# A minibinder at the surface of an ArsR-type protein

The target was an HTH arsR-type domain-containing protein from Actinomycetes.

Target sequence: MALFRSLGEPARLAILQRLAAGEARVVDLTGELGLAQSTVSKHLACLRDCGLVGYRAEGRQSFYALARPELLDLLRSAERVLAATGDAVALCPVYGDAAAVGS

Starting binder: GFAEVVDKVLNSNLSDDEVFALLFILGLGFVANGLFTYSDIKALEKRYGVNFGVEEDEEDTESILFNMARKLVKRRRELRANQ

Predicted complex (target, then binder):
């Protein structure tokens, strides 16, 4: 319970960084980031309301993207700082490495 | 570290609302990675001449980041107005 609550707050940043690599649908974000659909949809709504993310509708599907090209450079800078601290986990809160297992 | 990222965001062409949202979201991400400390708060205060009113033992991270983002956007407006 507490672990999953702490992981929820970085989800917006993880979504932004995924969108820096290209547009995505909600289903793409849920699968790639390991997040529930309701979580992704909530954060996308927040990011849209803040002006950071836009989308285009194509039939039933919505393709989300960064609203401003400047965001790409800013997010790259943040990623570089996060990576430069050594063993920092990737911006996605889902465990990609087994380091926390303690083997 | 975080102060460097903040500087780049404040010097961007983003709107004030976009800057606020991005600073808040980045702050949450840095806290989650253990890269946001009281020392970072004090460095930002010194760099931008702002007082965030944060005590060293304060634990309400979301409120700290919200207030910090708000004051940094206000300071950004002031600096741009003096050009």
């Amino acid at each position: 319970m507490a672990l999953f609550r702490s992981l929820g707050e970085p989800a917006r940043l993880a979504i932004l960084q995924r969108l820096a690599a290209g547009e995505a649908r909600v289903v793409d974000l849920t699968g790639e980031l390991g997040l529930a659909q309701s979580t992704v949809s909530k954060h996308l709504a927040c990011l849209r309301d803040c002006g950071l993310v836009g989308y285009r509708a194509e039939g039933r599907q919505s393709f989300y993207a960064l609203a401003r090209p400047e965001l790409l450079d800013l997010l790259r800078s943040a990623e570089r700082v996060l990576a430069a601290t050594g063993d920092a986990v990737a911006l996605c809160p889902v465990y990609g490495d087994a380091a926390a297992v303690g083997s | 570290g975080f102060a460097e990222v903040v500087d780049k965001v404040l010097n961007s062409n983003l709107s004030d609302d976009e800057v606020f949202a991005l600073l808040f979201i980045l702050g949450l991400g840095f806290v989650a990675n253990g890269l946001f400390t009281y020392s970072d708060i004090k460095a930002l205060e010194k760099r931008y001449g702002v007082n965030f009113g944060v005590e060293e033992d304060e634990e309400d991270t979301e409120s700290i980041l919200f207030n910090m983002a708000r004051k940094l956007v206000k300071r950004r407006r002031e600096l741009r107005a003096n050009q």

All structures and outcomes here were computed rather than measured, with each effect judged by comparing predicted interfaces.

## Helix 2 and the loop leading into it

The first step paired A21F+A32L, and the design ranked worse than the start. Binder A21 had rested against target C50 and L52, and binder A32 against target P10. The variant could not be placed reliably on the target. Larger side chains may have crowded these close approaches, though neither mutation could be blamed alone.

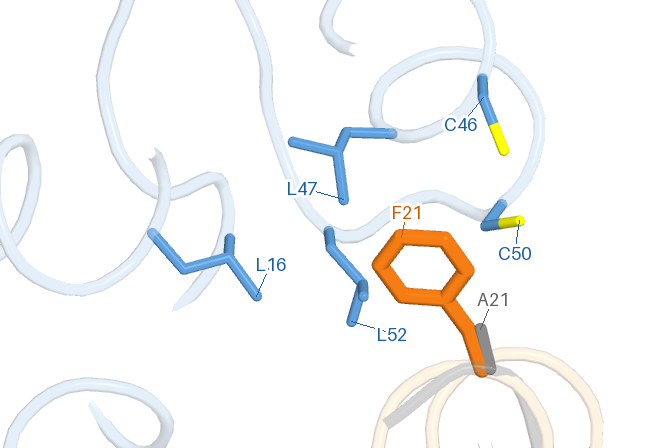
A21F is overlaid on the earlier pose, with the old side chain gray, the new one orange, and target residues including L16, C50 and L52 blue. Throughout, dashed lines are the polar contacts of just the one model drawn; the discussion ignores those that don't recur across predictions.

With L14W+G29E, computed binding went down sharply. In the starting binder, loop residue L14 lay against target R68, L71 and L74, while G29 in helix 2 just grazed target L13. No dependable pose emerged, so the cause could have been the bulky tryptophan, a charge beside a leucine, or both.

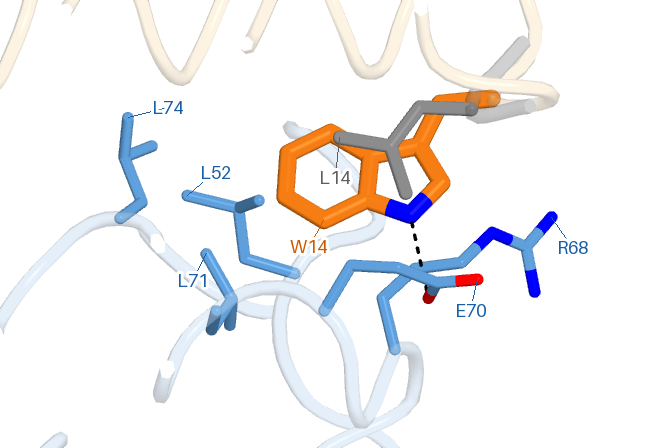
L14W is shown with target L52, R68, E70, L71 and L74.

E18Q, in helix 2, was predicted to strengthen binding, and this variant became the current lead. The glutamate had touched target L52 and formed a salt bridge with target R68. Glutamine gave up R68, stayed against L52, and hydrogen-bonded to the backbone of target G51. An amide can donate a hydrogen bond where a carboxylate cannot, which may explain the preference.

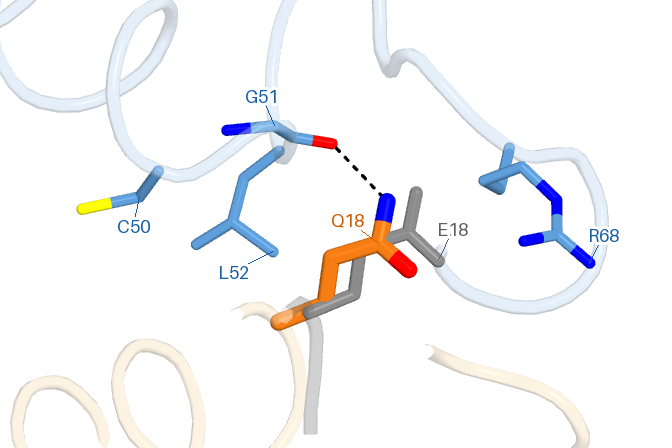
E18Q appears beside target C50, G51, L52 and R68.

Adding D17R+N33K improved the modelled interface, and both helix 2 mutations were carried forward. Binder D17 had hardly reached target C50, whereas arginine lay against it and hydrogen-bonded to the backbone of target D49. Binder position 33 met target L82 before and after. The new contacts pointed toward position 17, but the pair was never separated.

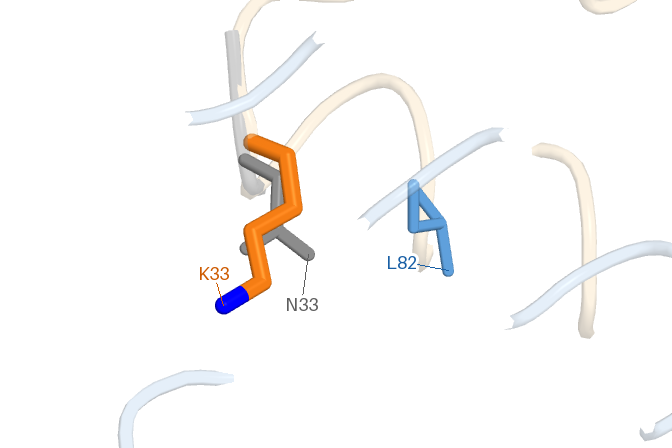
N33K is drawn next to target L82.

S12D, in the loop before helix 2, was computed to be strongly unfavorable. Serine had only brushed target L74. Aspartate pressed against both L74 and target E70, bringing like charges together, and that repulsion probably outweighed the closer packing.

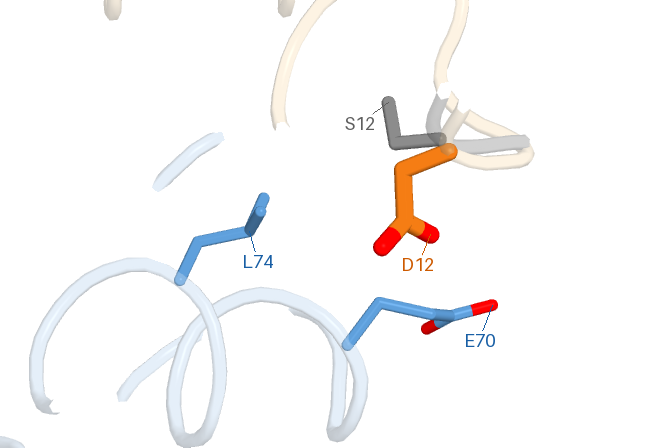
S12D is shown near target E70 and L74, with the old binder overlaid on the new pose.

Q18Y+I25T ranked far worse than the current lead. Binder Q18 had supplied the bond to target G51, and binder I25 had nestled among target R12, L13 and L16. The variant's placement was uncertain. Threonine offers less hydrophobic surface than isoleucine, and tyrosine lacks the amide, but this step could not apportion the loss.

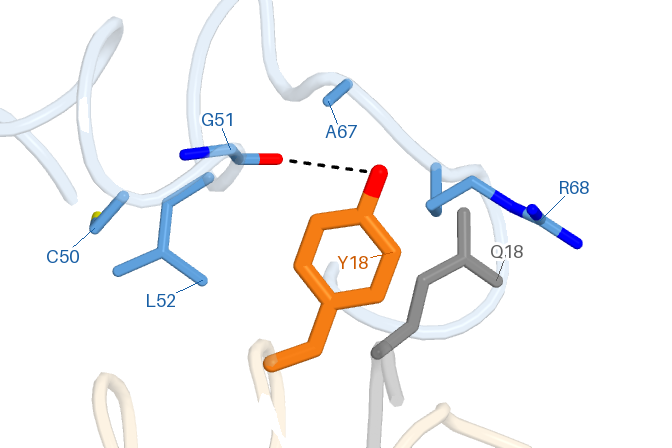
Q18Y, from the paired mutations, appears with target G51, L52, R68 and their neighbors.

Under A21K, the modelled interface deteriorated. Lysine kept the alanine's contacts with target C50 and L52, but carried a positive charge close to target R12. Repulsion was a plausible cause, and the earlier phenylalanine variant was also consistent with a preference for a small, neutral residue here.

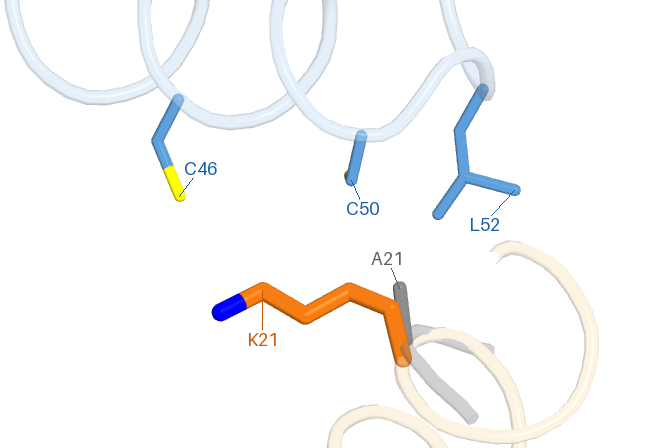
A21K is drawn with target C46, C50 and L52.

## The loops and helix 1

L35V, in the loop after helix 2, left computed binding about the same and was not kept. Leucine had reached target L82 and T85, while the shorter valine reached only T85. This residue's contact with L82 apparently counted for little.

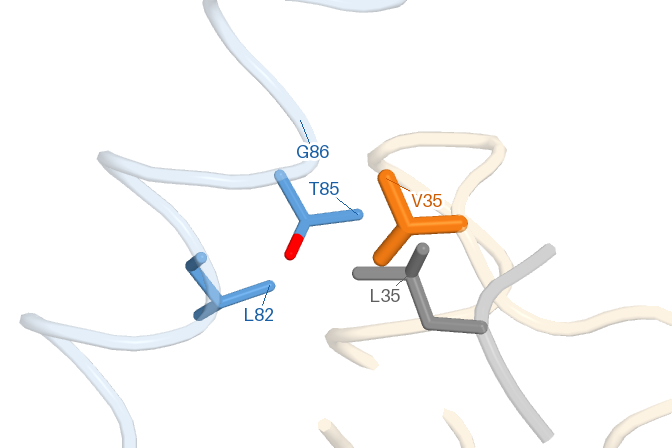
L35V is shown alongside target L82, T85 and G86.

N13G ranked about level with the current lead, which stayed in place. In that design, the loop asparagine only skimmed target R68 and E70, and glycine still skimmed R68. There seemed to be little side-chain interaction to lose.

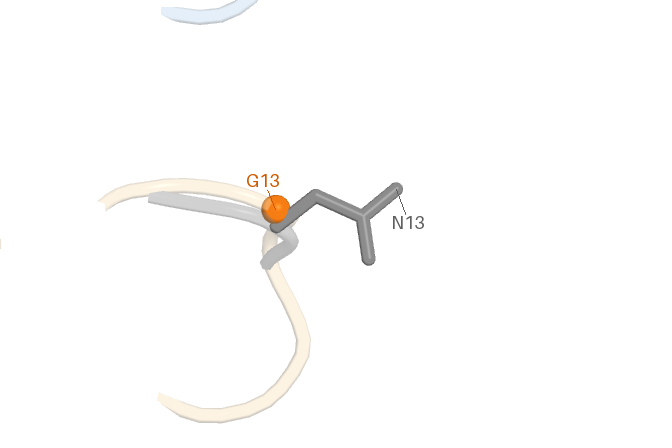
N13G is shown with the old binder overlaid on the new pose and no target residue near enough to draw.

V9E, in helix 1, was predicted to weaken binding greatly. Valine had sat against target L74, and the glutamate variant yielded no trustworthy pose. Burying a carboxylate against leucine strips away its water without supplying a polar partner, a likely reason for the drop.

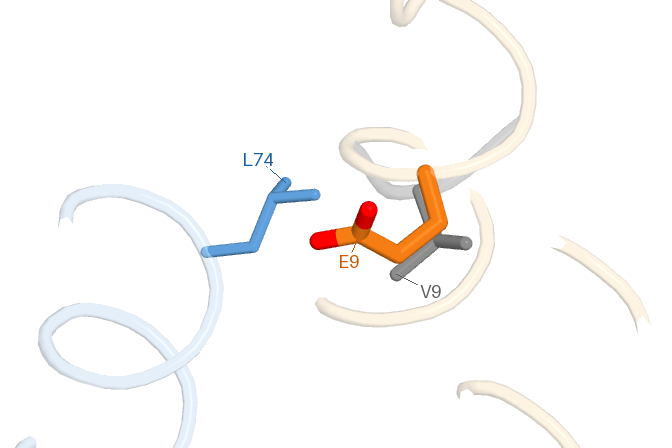
V9E is overlaid on the earlier pose beside target L74.

## Along helix 2

G29L made the modelled interface deteriorate badly. Glycine had made only glancing contact with target L13 and L82. Leucine packed against both, but binder I25 lost its own contact with L13. The added bulk seemed to disturb neighboring packing, a reading that also fitted the earlier variant containing G29E.

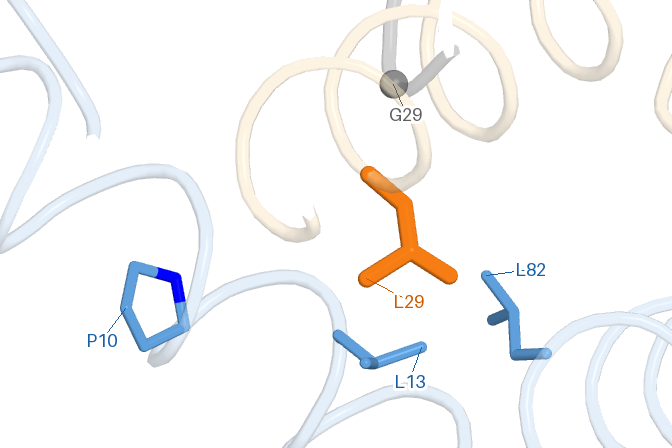
G29L appears among target P10, L13 and L82.

Q18Y on its own was computed to be highly unfavorable. Glutamine had fitted against target G51 and L52 and bonded to the G51 backbone, while tyrosine left the complex without a reliable arrangement. This mutation was therefore enough for a large loss, perhaps because the ring did not fit. The separate effect of I25T remained unknown.

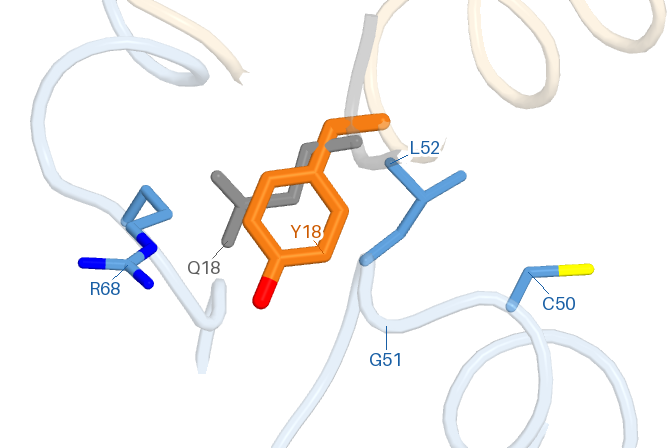
Q18Y alone is drawn with target C50, G51, L52 and R68.

R17K made no appreciable difference to predicted binding, and arginine was retained. Lysine preserved both the hydrogen bond to the backbone of target D49 and the packing against target C50. Either long, positively charged donor appeared to serve.

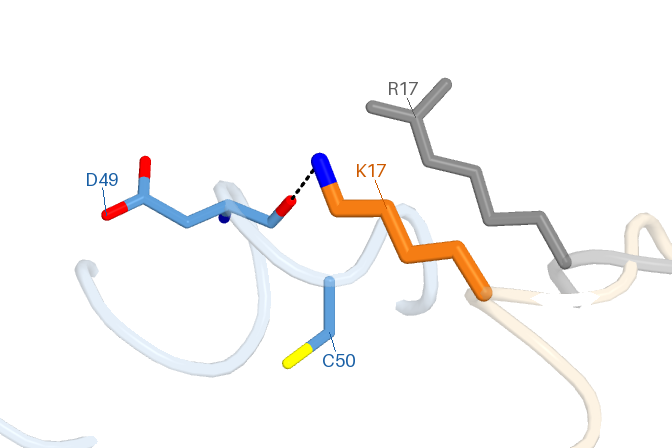
R17K is shown next to target D49 and C50.

## The binder's N-terminus and helix 3

With G1L, computed binding went down. The binder's first residue scarcely met target V81 as either glycine or leucine, while elsewhere binder R17 lost its bond to target D49. The local contacts did not explain that distant change.

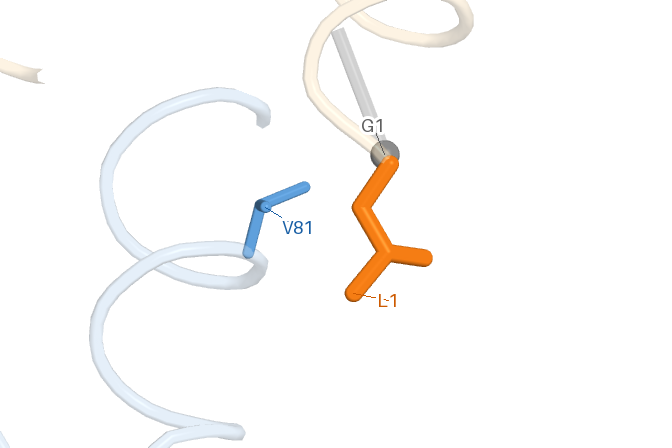
G1L appears near target V81.

R47K, in helix 3, was computed to be roughly neutral and was not adopted. Neither side chain made a consistent contact with the target, and the exchange preserved the charge.

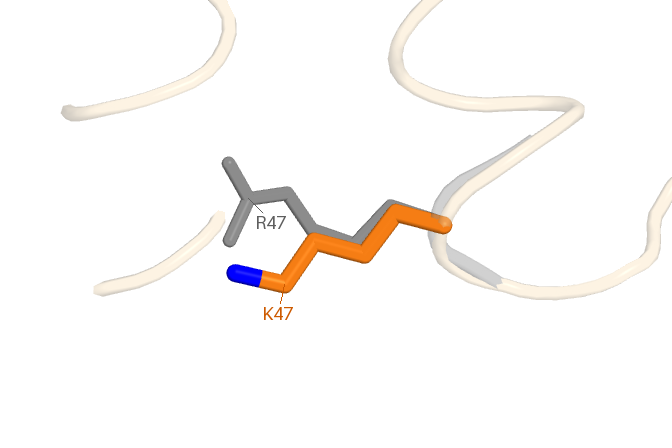
R47K is shown with the old binder overlaid on the new pose and no target residue within drawing range.

## Helix 2 and the segments beyond it

Q18E, a return to the starting residue, ranked worse. The salt bridge with target R68 came back, but the bond to target G51 and the packing against G51 and L52 disappeared. Both directions of this exchange thus favored glutamine, suggesting that the backbone bond and its accompanying fit were worth more than the charge pair.

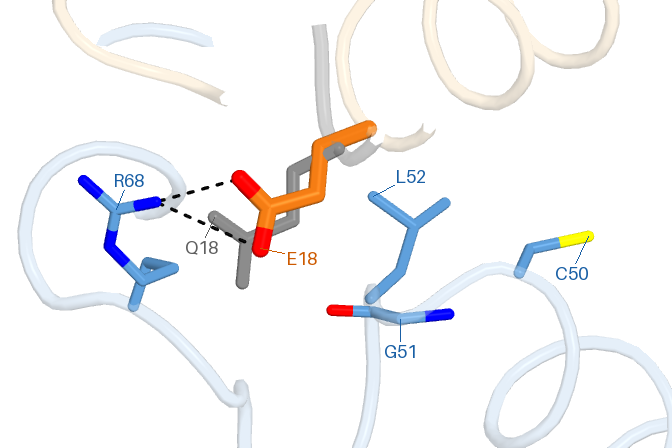
Q18E is drawn beside target C50, G51, L52 and R68.

L28E, in helix 2, was predicted to strengthen binding greatly, and the variant became the current lead. Leucine had made only faint contact with target R12. Glutamate formed a salt bridge with that arginine and lay against target L7. Binder V31, F36 and I41 also gained contacts with target F4. The charge pair may have helped seat the target's N-terminal stretch against this hydrophobic patch.

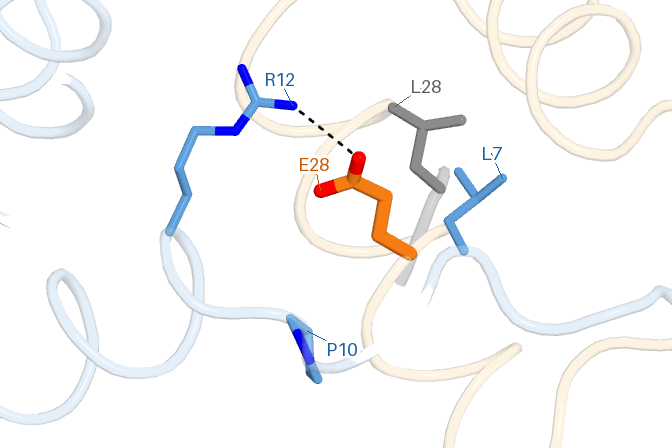
L28E is shown with target L7, P10 and R12.

F36A+E62Q lowered computed binding. Binder F36, in the loop after helix 2, had rested on target F4, whereas alanine made no lasting contact. In helix 4, binder E62 had leaned on target L7, which glutamine only grazed, and binder E28 lost L7 as well. The hold on the target's N-terminal stretch seemed to loosen, through either mutation or both.

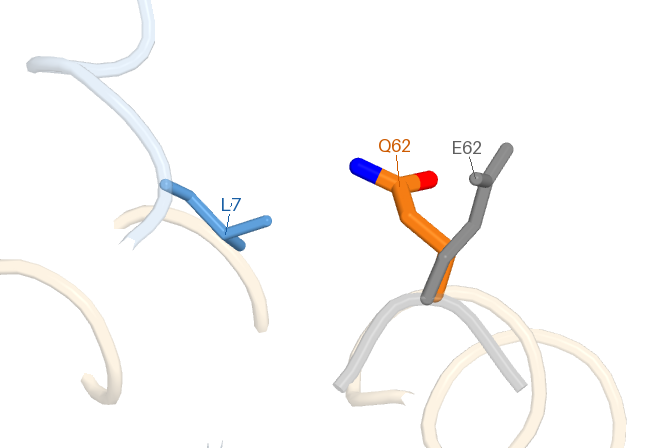
E62Q appears next to target L7.

A32V, in helix 2, was computed to be unfavorable. Valine met target P10 just as alanine had, but binder E62 lost its contact with target L7. The branched side chain may have nudged that target loop, in keeping with the earlier variant containing A32L.

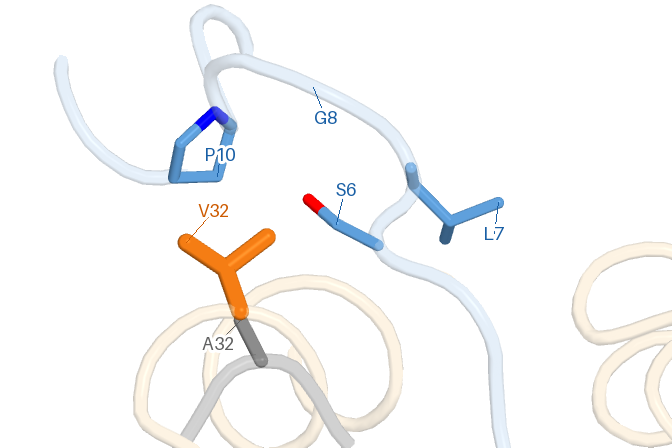
A32V is drawn with target S6, L7, G8 and P10.

## The interface as a whole

The best design carried D17R+E18Q+L28E+N33K. It ranked far better than the start, and its interface was predicted with confidence.

Final binder: GFAEVVDKVLNSNLSDRQVFALLFILGEGFVAKGLFTYSDIKALEKRYGVNFGVEEDEEDTESILFNMARKLVKRRRELRANQ

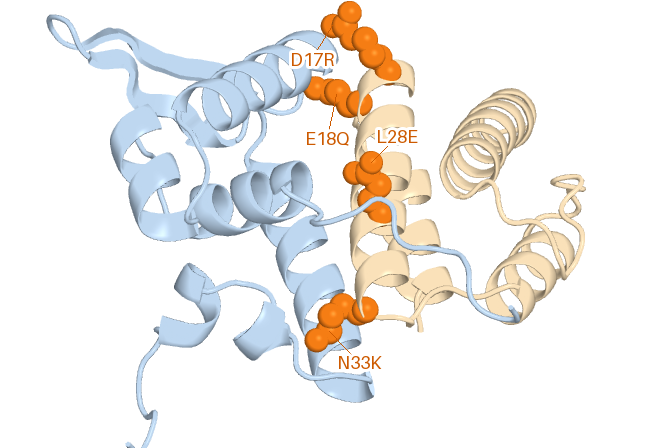
The whole complex is shown with the target pale blue, the binder pale orange, and side chains that differ from the start as orange spheres.

The predictions favored a broad hydrophobic footing. Binder V5, V9, L14, L22 and F30 covered the target helix bearing L71, L74, A78, V81 and L82, while binder I25 met target L13 and L16. Binder V31, F36, I41 and I64 gathered around target F4. Of these binder positions, only V9 was mutated alone, so the case for the others rested mainly on their modelled contacts.

Around that footing, the predictions favored polar side chains with specific partners: glutamate at binder position 28 for target R12, glutamine at 18 for the backbone of target G51, and arginine or lysine at 17 for the backbone of target D49. Small residues ranked best at binder positions 21, 29 and 32, while 13, 35 and 47 tolerated the substitutions tried.

They disfavored extra bulk at those small positions, tyrosine or glutamate at binder position 18, leucine at 1, and a carboxylate at the hydrophobic position 9. They also disfavored like charges placed together, whether an acid at binder position 12 near target E70 or a base at binder position 21 near target R12.